Q: The target is an ATPase, or possibly one domain of it: MSQTIAAIGEQALLDGFRLAGVSVFASSTDEEIRRAWTALPAHTAVVILTPRSAHALAPVMADPRSPMTVVLP

The starting nanobody is: QWQLVESGGGLVQAGGSLRLSCTASGFIDGLFMLGWYRQTAGNEREWVAFILKGGITVYADSVKGRFTISRDNAKNTVYLQMNSLKPEDTAVYYCAAVKYYYGGALIYWGQGTPVTVSS

Here is the predicted structure of the unmutated complex.
Amino acid sequence: MSQTIAAIGEQALLDGFRLAGVSVFASSTDEEIRRAWTALPAHTAVVILTPRSAHALAPVMADPRSPMTVVLP
Amino acid sequence: QWQLVESGGGLVQAGGSLRLSCTASGFIDGLFMLGWYRQTAGNEREWVAFILKGGITVYADSVKGRFTISRDNAKNTVYLQMNSLKPEDTAVYYCAAVKYYYGGALIYWGQGTPVTVSS
Repeated sequence: MSQTIAAIGEQALLDGFRLAGVSVFASSTDEEIRRAWTALPAHTAVVILTPRSAHALAPVMADPRSPMTVVLP
Repeated sequence: QWQLVESGGGLVQAGGSLRLSCTASGFIDGLFMLGWYRQTAGNEREWVAFILKGGITVYADSVKGRFTISRDNAKNTVYLQMNSLKPEDTAVYYCAAVKYYYGGALIYWGQGTPVTVSS
């Protein structure tokens, strides 16, 4: 029912987002990052990505059905 | 130190509108997300709306189509335009800011502004 904000990437960079109610998928390898992406709930409104995660997901983010993403600096 | 200062709360009839504002005073470098939570008596705070770096906006399902979040970067201010208000929107509304530092994110809260929607 409620949409969520998700985050994928290294836990140390993303932990603070949990306090804002962001659903954090701690992922430290490319394989973990891609698994988290495919496991995103259908109601995900936006995905916050670390730079590592954005690189790992670049091939799949071209799909127009993909959720909106924001990459951390 | 910097602070979040909310304003615009009050009493309004169902079907009415209010505009909340939240100004971040002081140094705001690293601001990544700015938005609103609300809390009804006896319940936990719930997420309402956020505007992220880059201008992406997100809304809770219960307010989609009725509330609009916007930002004036020159004034370090975020606004929540609340239309078609319902008694269930009655809550204390808190501004929340997430700053992103090297090594993580930190969340900051305002003091809250009460909103009452009468039937």

A: All effects on binding are estimated from modeled structures, and none has been tested by experiment.

Q: Numbering sequentially along each chain, what does L52F in the binder's CDR2 do?

A: The starting design has no reliable placement on the target, so Leu52 has no contacts to describe. The substitution is predicted to strengthen binding and becomes the baseline, the design later variants build on. Phe52 rests against the target's strand residues Val46, Ile48 and Val70, a hydrophobic patch that a broad ring probably covers better than leucine.

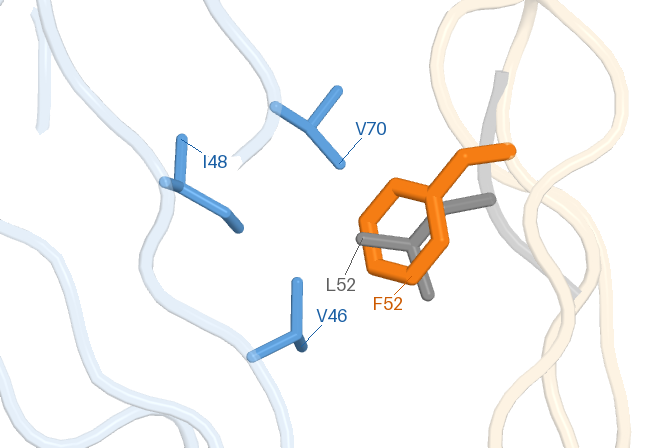
L52F is shown with the old side chain in gray, the new one in orange, and target Val46, Ile48 and Val70 in blue. These views use one predicted model apiece and draw its polar contacts as dashes; the description keeps to bonds found in a majority of the models.

Q: What about M33F in CDR1, with V98L and A105M in CDR3?

A: All three original residues touch Phe17 on a target helix, and Ala105 also meets target Gly16. The calculation disfavors this variant, so the baseline stays. The binder no longer has a dependable placement. Three larger side chains may crowd the helix, though none can be blamed individually.

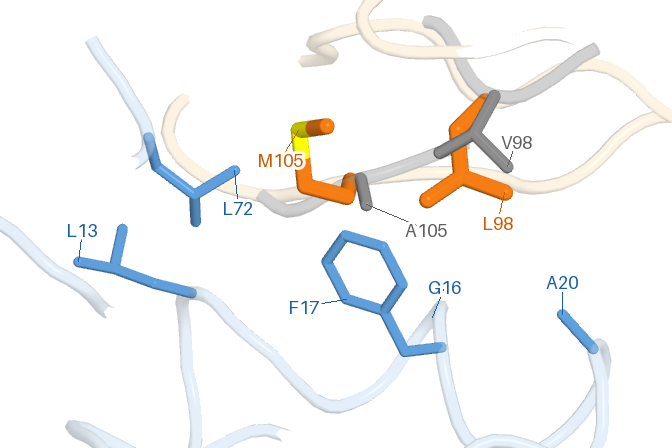
A105M and V98L appear with target residues including Gly16 and Phe17.

Q: How do G30E, I56S and I107A fare together?

A: Gly30 in CDR1 has no consistent contact, Ile56 in CDR2 lies against target Met68 and Val70, and Ile107 in CDR3 meets target Leu19 and Ala20. The combination is expected to enhance affinity greatly, and all three substitutions carry forward.

Glu30 finds no regular partner, Ser56 only grazes Met68, and Ala107 keeps both helix contacts. Binder Val58 now reaches target Ala45, while framework Trp109 touches target Ala20 and hydrogen-bonds to the backbone of Leu19. A smaller residue at 107 may let the tryptophan approach, but no variant isolates that effect.

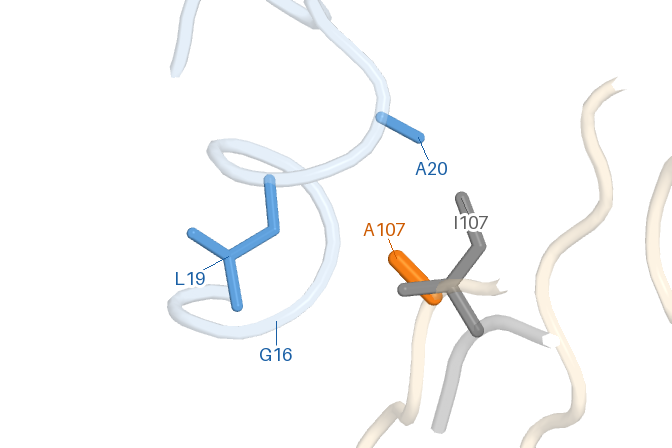
I107A is drawn with target Gly16, Leu19 and Ala20.

Q: And F32Y in CDR1, with Y100K and G103N in CDR3?

A: Phe32 sits among target Phe17, Ile48, Val70 and Leu72. Tyr100 rests on target Leu72 and Pro73, and Gly103 skims target Ala12 and Leu13. This variant is predicted to weaken binding and is dropped.

Tyr32 trades Ile48 and Val70 for Leu13 and Pro73, Lys100 has no lasting contact, and Asn103 remains peripheral. Binder Met33 and Lys53 gain contacts, while Phe52, Val58 and Ala105 lose some. Added polarity probably suits this hydrophobic surface poorly, although the substitutions' effects cannot be separated.

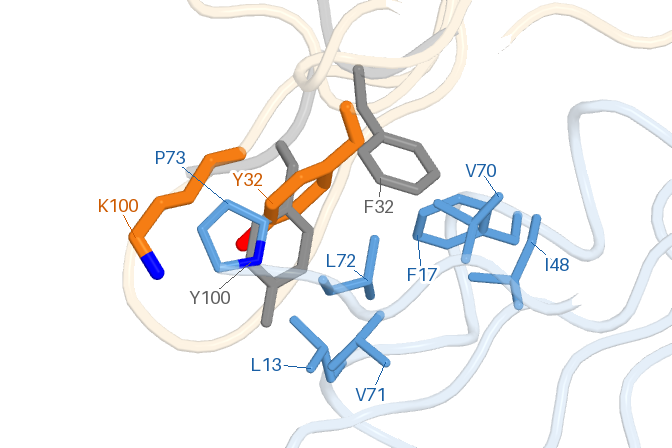
F32Y and Y100K are shown with target residues including Phe17, Ile48, Val70, Leu72 and Pro73.

Q: What does F32L do alone?

A: Phe32 links the target's helix, at Phe17, to Ile48, Val70 and Leu72. Leucine is predicted to be strongly deleterious, so phenylalanine stays. Leu32 retains only Phe17 and Leu72, and binder Tyr37 loses its packing against target Ala20. The smaller side chain apparently cannot span the gap between helix and strands.

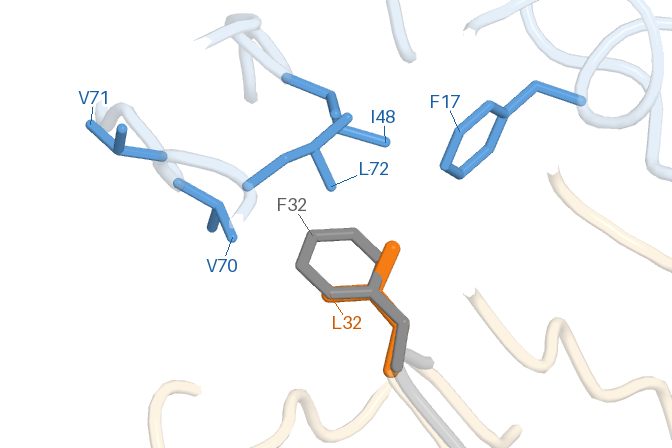
F32L appears among target Phe17, Ile48, Val70, Val71 and Leu72.

Q: What happens with G104Y in CDR3?

A: Gly104 lightly brushes target Ala12 and Leu13. The substitution is expected to reduce affinity and is not kept. Tyr104 makes no persistent contact, so the contacts explain little; the loop may need glycine's flexibility or small size.

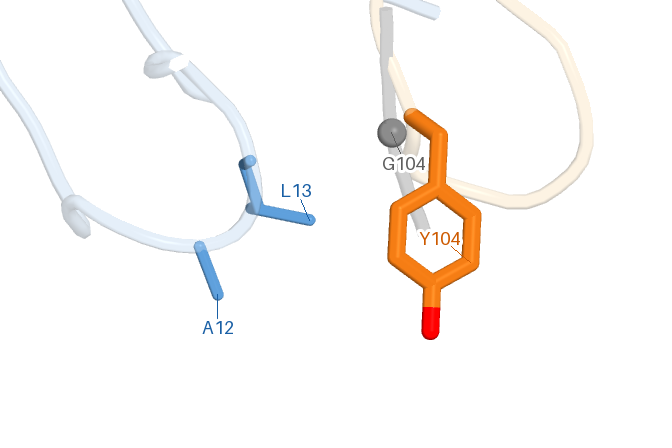
G104Y is shown with target Ala12 and Leu13.

Q: And its neighbor, A105S?

A: Ala105 lies against target Gly16 and Phe17. Serine is favored by the calculation and joins the baseline. It keeps the Phe17 contact and hydrogen-bonds to the backbone of target Leu13 and Gly16, while its own backbone also bonds to Gly16. Nearby, binder Phe32 exchanges target Ile48 for Pro73, Met33 gains target Val22, and Val98 gains target Gly16. The likely advantage is a hydroxyl that pairs with exposed backbone groups while adding little bulk.

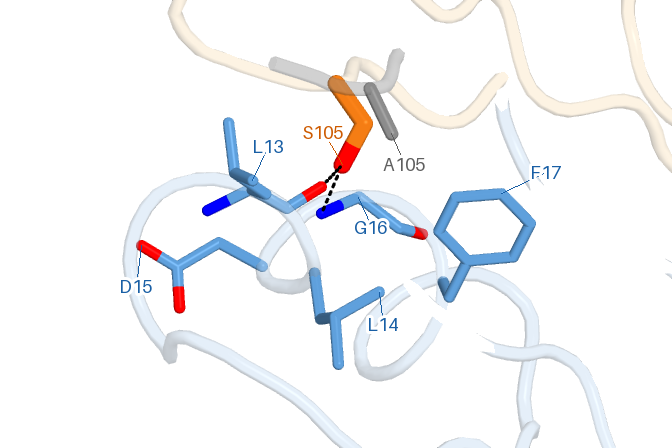
A105S is drawn beside target Leu13 through Phe17.

Q: How does F32L behave on this baseline?

A: Phe32 now touches target Phe17, Val70, Val71, Leu72 and Pro73. Leucine is again predicted to weaken binding, though less severely, and is rejected. Leu32 holds only Phe17 and Leu72. A new hydrogen bond between binder Asp61 and target Gln3 seemingly cannot make up for the ring's lost reach.

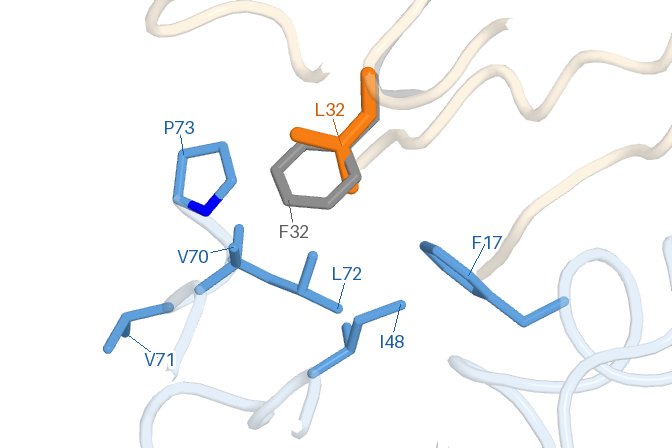
F32L is shown with target residues including Phe17, Val70, Leu72 and Pro73.

Q: What about L31F, also in CDR1?

A: Leu31 has no regular partner on the target. The substitution is predicted to be neutral, leaving the baseline unchanged. Phe31 finds no partner either, so its extra hydrophobic surface presumably goes unused.

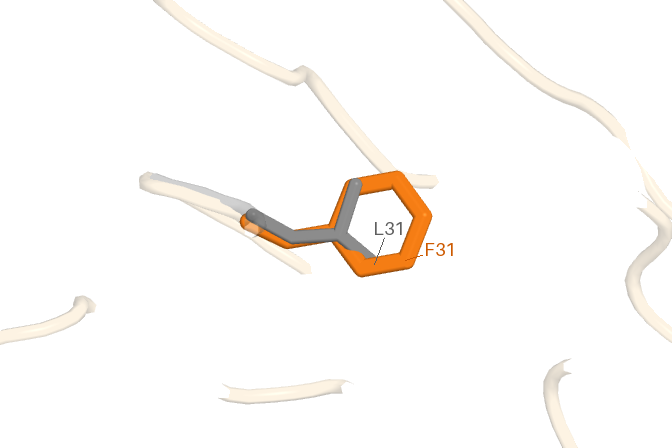
L31F is shown with no target residue near enough to draw.

Q: What is the effect of K53R in CDR2?

A: Lys53 makes no sustained contact with the target. Affinity is expected to stay about the same, and lysine remains. Arg53 is equally unengaged and keeps the positive charge, which probably explains the indifference.

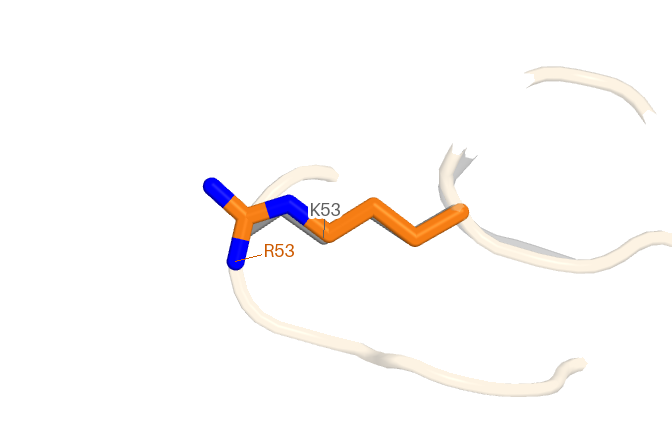
K53R appears without target residues, none being close enough.

Q: And V58Y, further along that loop?

A: Val58 nestles against target Ala45 and Val46. Tyrosine is disfavored by the calculation, so valine stays. Tyr58 touches target Val46, Met68 and Val70 but gives up Ala45. Binder Tyr37 gains target Gly21, while binder Phe52 loses Val46. The large ring may compete with Phe52 for a patch that is already covered.

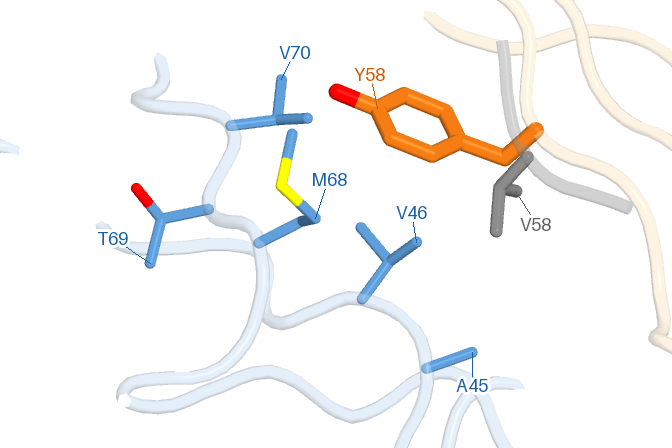
V58Y is drawn with target residues including Ala45, Val46, Met68 and Val70.

Q: What comes of combining M33R, Y100I and G104R?

A: Met33 contacts target Phe17 and Val22, Tyr100 covers target Leu13, Leu72 and Pro73, and Gly104 just reaches target Ala12 and Leu13. The variant is expected to reduce affinity sharply and is discarded. No reliable binding arrangement remains. Burying arginine's charge at position 33 is a plausible cause, but losing the ring at 100 or the glycine at 104 could also contribute.

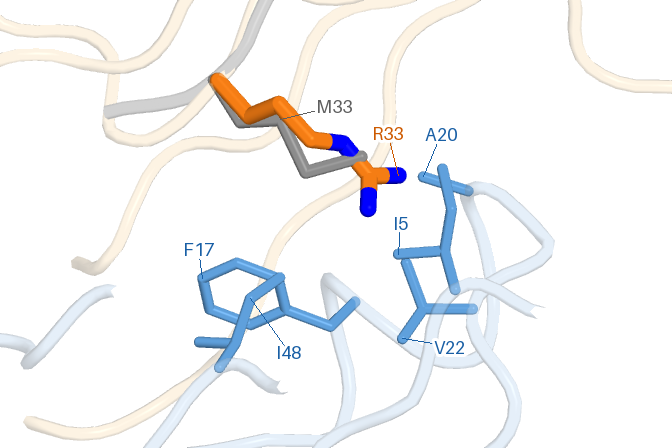
M33R, overlaid on the earlier design's pose, is shown with target Ile5, Phe17, Ala20, Val22 and Ile48.

Q: How does T57I in CDR2 compare?

A: Thr57 only grazes target Met68. The calculation has no real preference, and the baseline stands. Ile57 is just as marginal, while binder Val58 swaps target Ala45 for Met68, apparently an even trade.

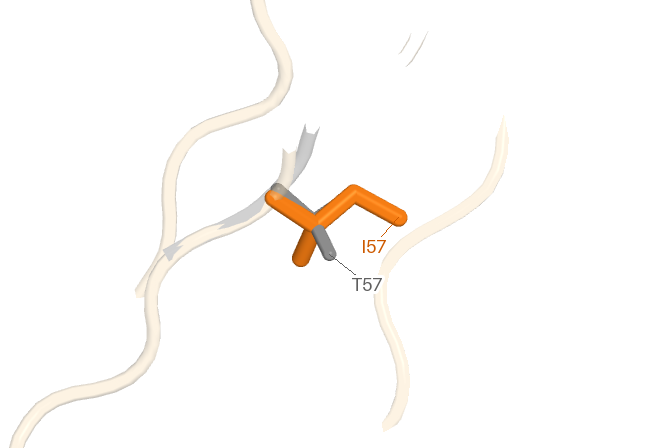
T57I is pictured with no target residue close enough to include.

Q: What does S105D do?

A: Ser105 hydrogen-bonds to the backbone of target Leu13 and Gly16 and leans on Phe17. Aspartate is predicted to weaken binding greatly, so serine is retained. Asp105 touches target Leu14 and Gly16 and still bonds to Gly16, but the Leu13 bond, the bond between backbones and the Phe17 contact disappear. Binder Phe32 regains target Ile48. A charged carboxylate cannot donate hydrogen bonds as a hydroxyl does, and probably sits poorly near backbone carbonyls.

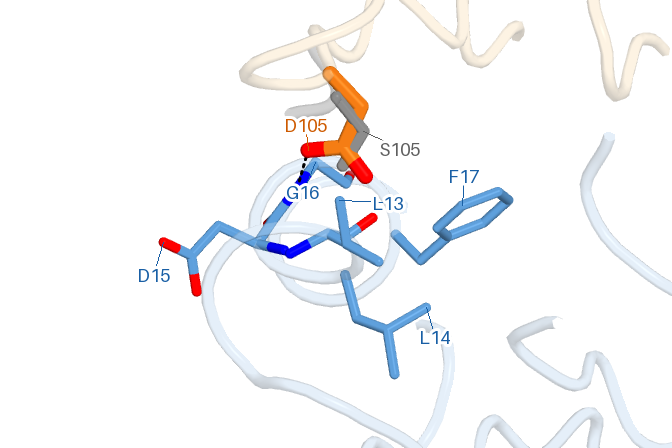
S105D appears beside target Leu13 through Phe17.

Q: What about V58E, G103I and S105R together?

A: Val58 rests on target Ala45 and Val46, Gly103 skims target Ala12 and Leu13, and Ser105 bonds to the target helix's backbone. The calculation strongly disfavors this variant, and the baseline holds. The binder cannot be placed with any certainty. A charge on the hydrophobic patch and extra bulk against the helix could both hurt, but their shares are unknown.

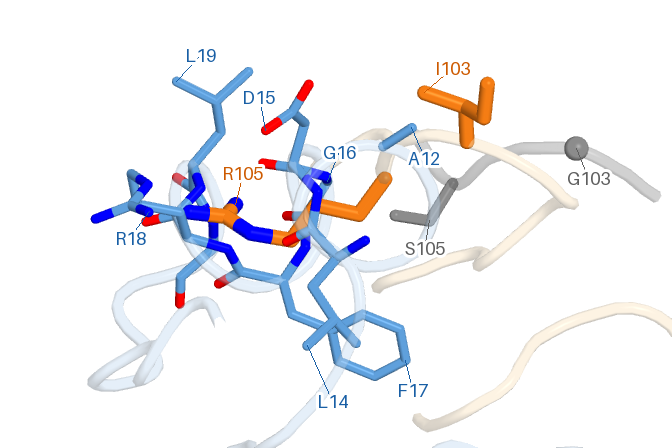
S105R and G103I, overlaid on the earlier design's pose, are shown with target Ala12 and Leu14 through Ala20.

Q: And D29S in CDR1?

A: Asp29 has no stable contact with the target. The substitution is predicted to be neutral and is not adopted. Ser29 has none either, suggesting that this charge matters little to the interface.

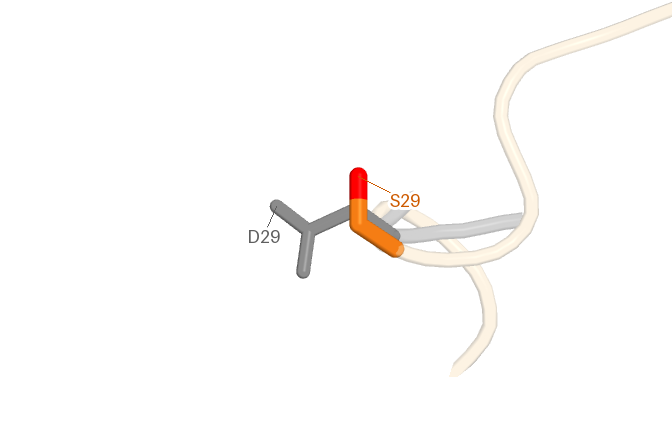
D29S is shown with no target residue within drawing range.

Q: Which design comes out best overall?

A: The one carrying G30E, L52F, I56S, A105S and I107A. It has a confidently modeled interface and is predicted to bind far more strongly than the start.

Its sequence is: QWQLVESGGGLVQAGGSLRLSCTASGFIDELFMLGWYRQTAGNEREWVAFIFKGGSTVYADSVKGRFTISRDNAKNTVYLQMNSLKPEDTAVYYCAAVKYYYGGSLAYWGQGTPVTVSS

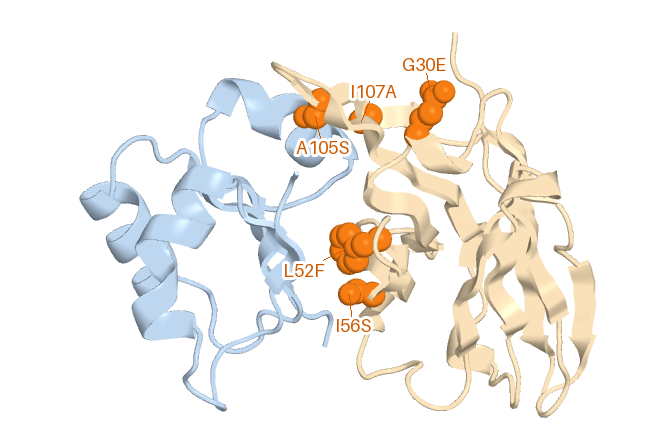
The final complex is shown with the target in pale blue, the binder in pale orange, and side chains that differ from the start as orange spheres.

Q: What does this target want from a binder?

A: The predictions favor aromatic rings over its hydrophobic face: binder Phe52 on target Val46, Ile48 and Val70, and binder Phe32 bridging target Phe17 and Val70 through Pro73. Binder Tyr100, Met33 and Val98 extend that cover, though they are only changed in combinations. Position 58 prefers compact valine to tyrosine.

Along the target helix, they favor small side chains and hydrogen bonds to the backbone: serine at binder position 105 and, less certainly, alanine at 107 near Trp109. The binder's framework contributes modeled hydrogen bonds too, with Tyr37, Glu46 and Trp47 reaching target Ala20, Ser2 and Gln3, respectively.

On the binder, the predictions argue against shrinking Phe32, putting aspartate at 105 or tyrosine at 104, and combining bulky or charged substitutions at the interface. The substitutions at peripheral positions 29, 31, 53 and 57 are expected to make little difference.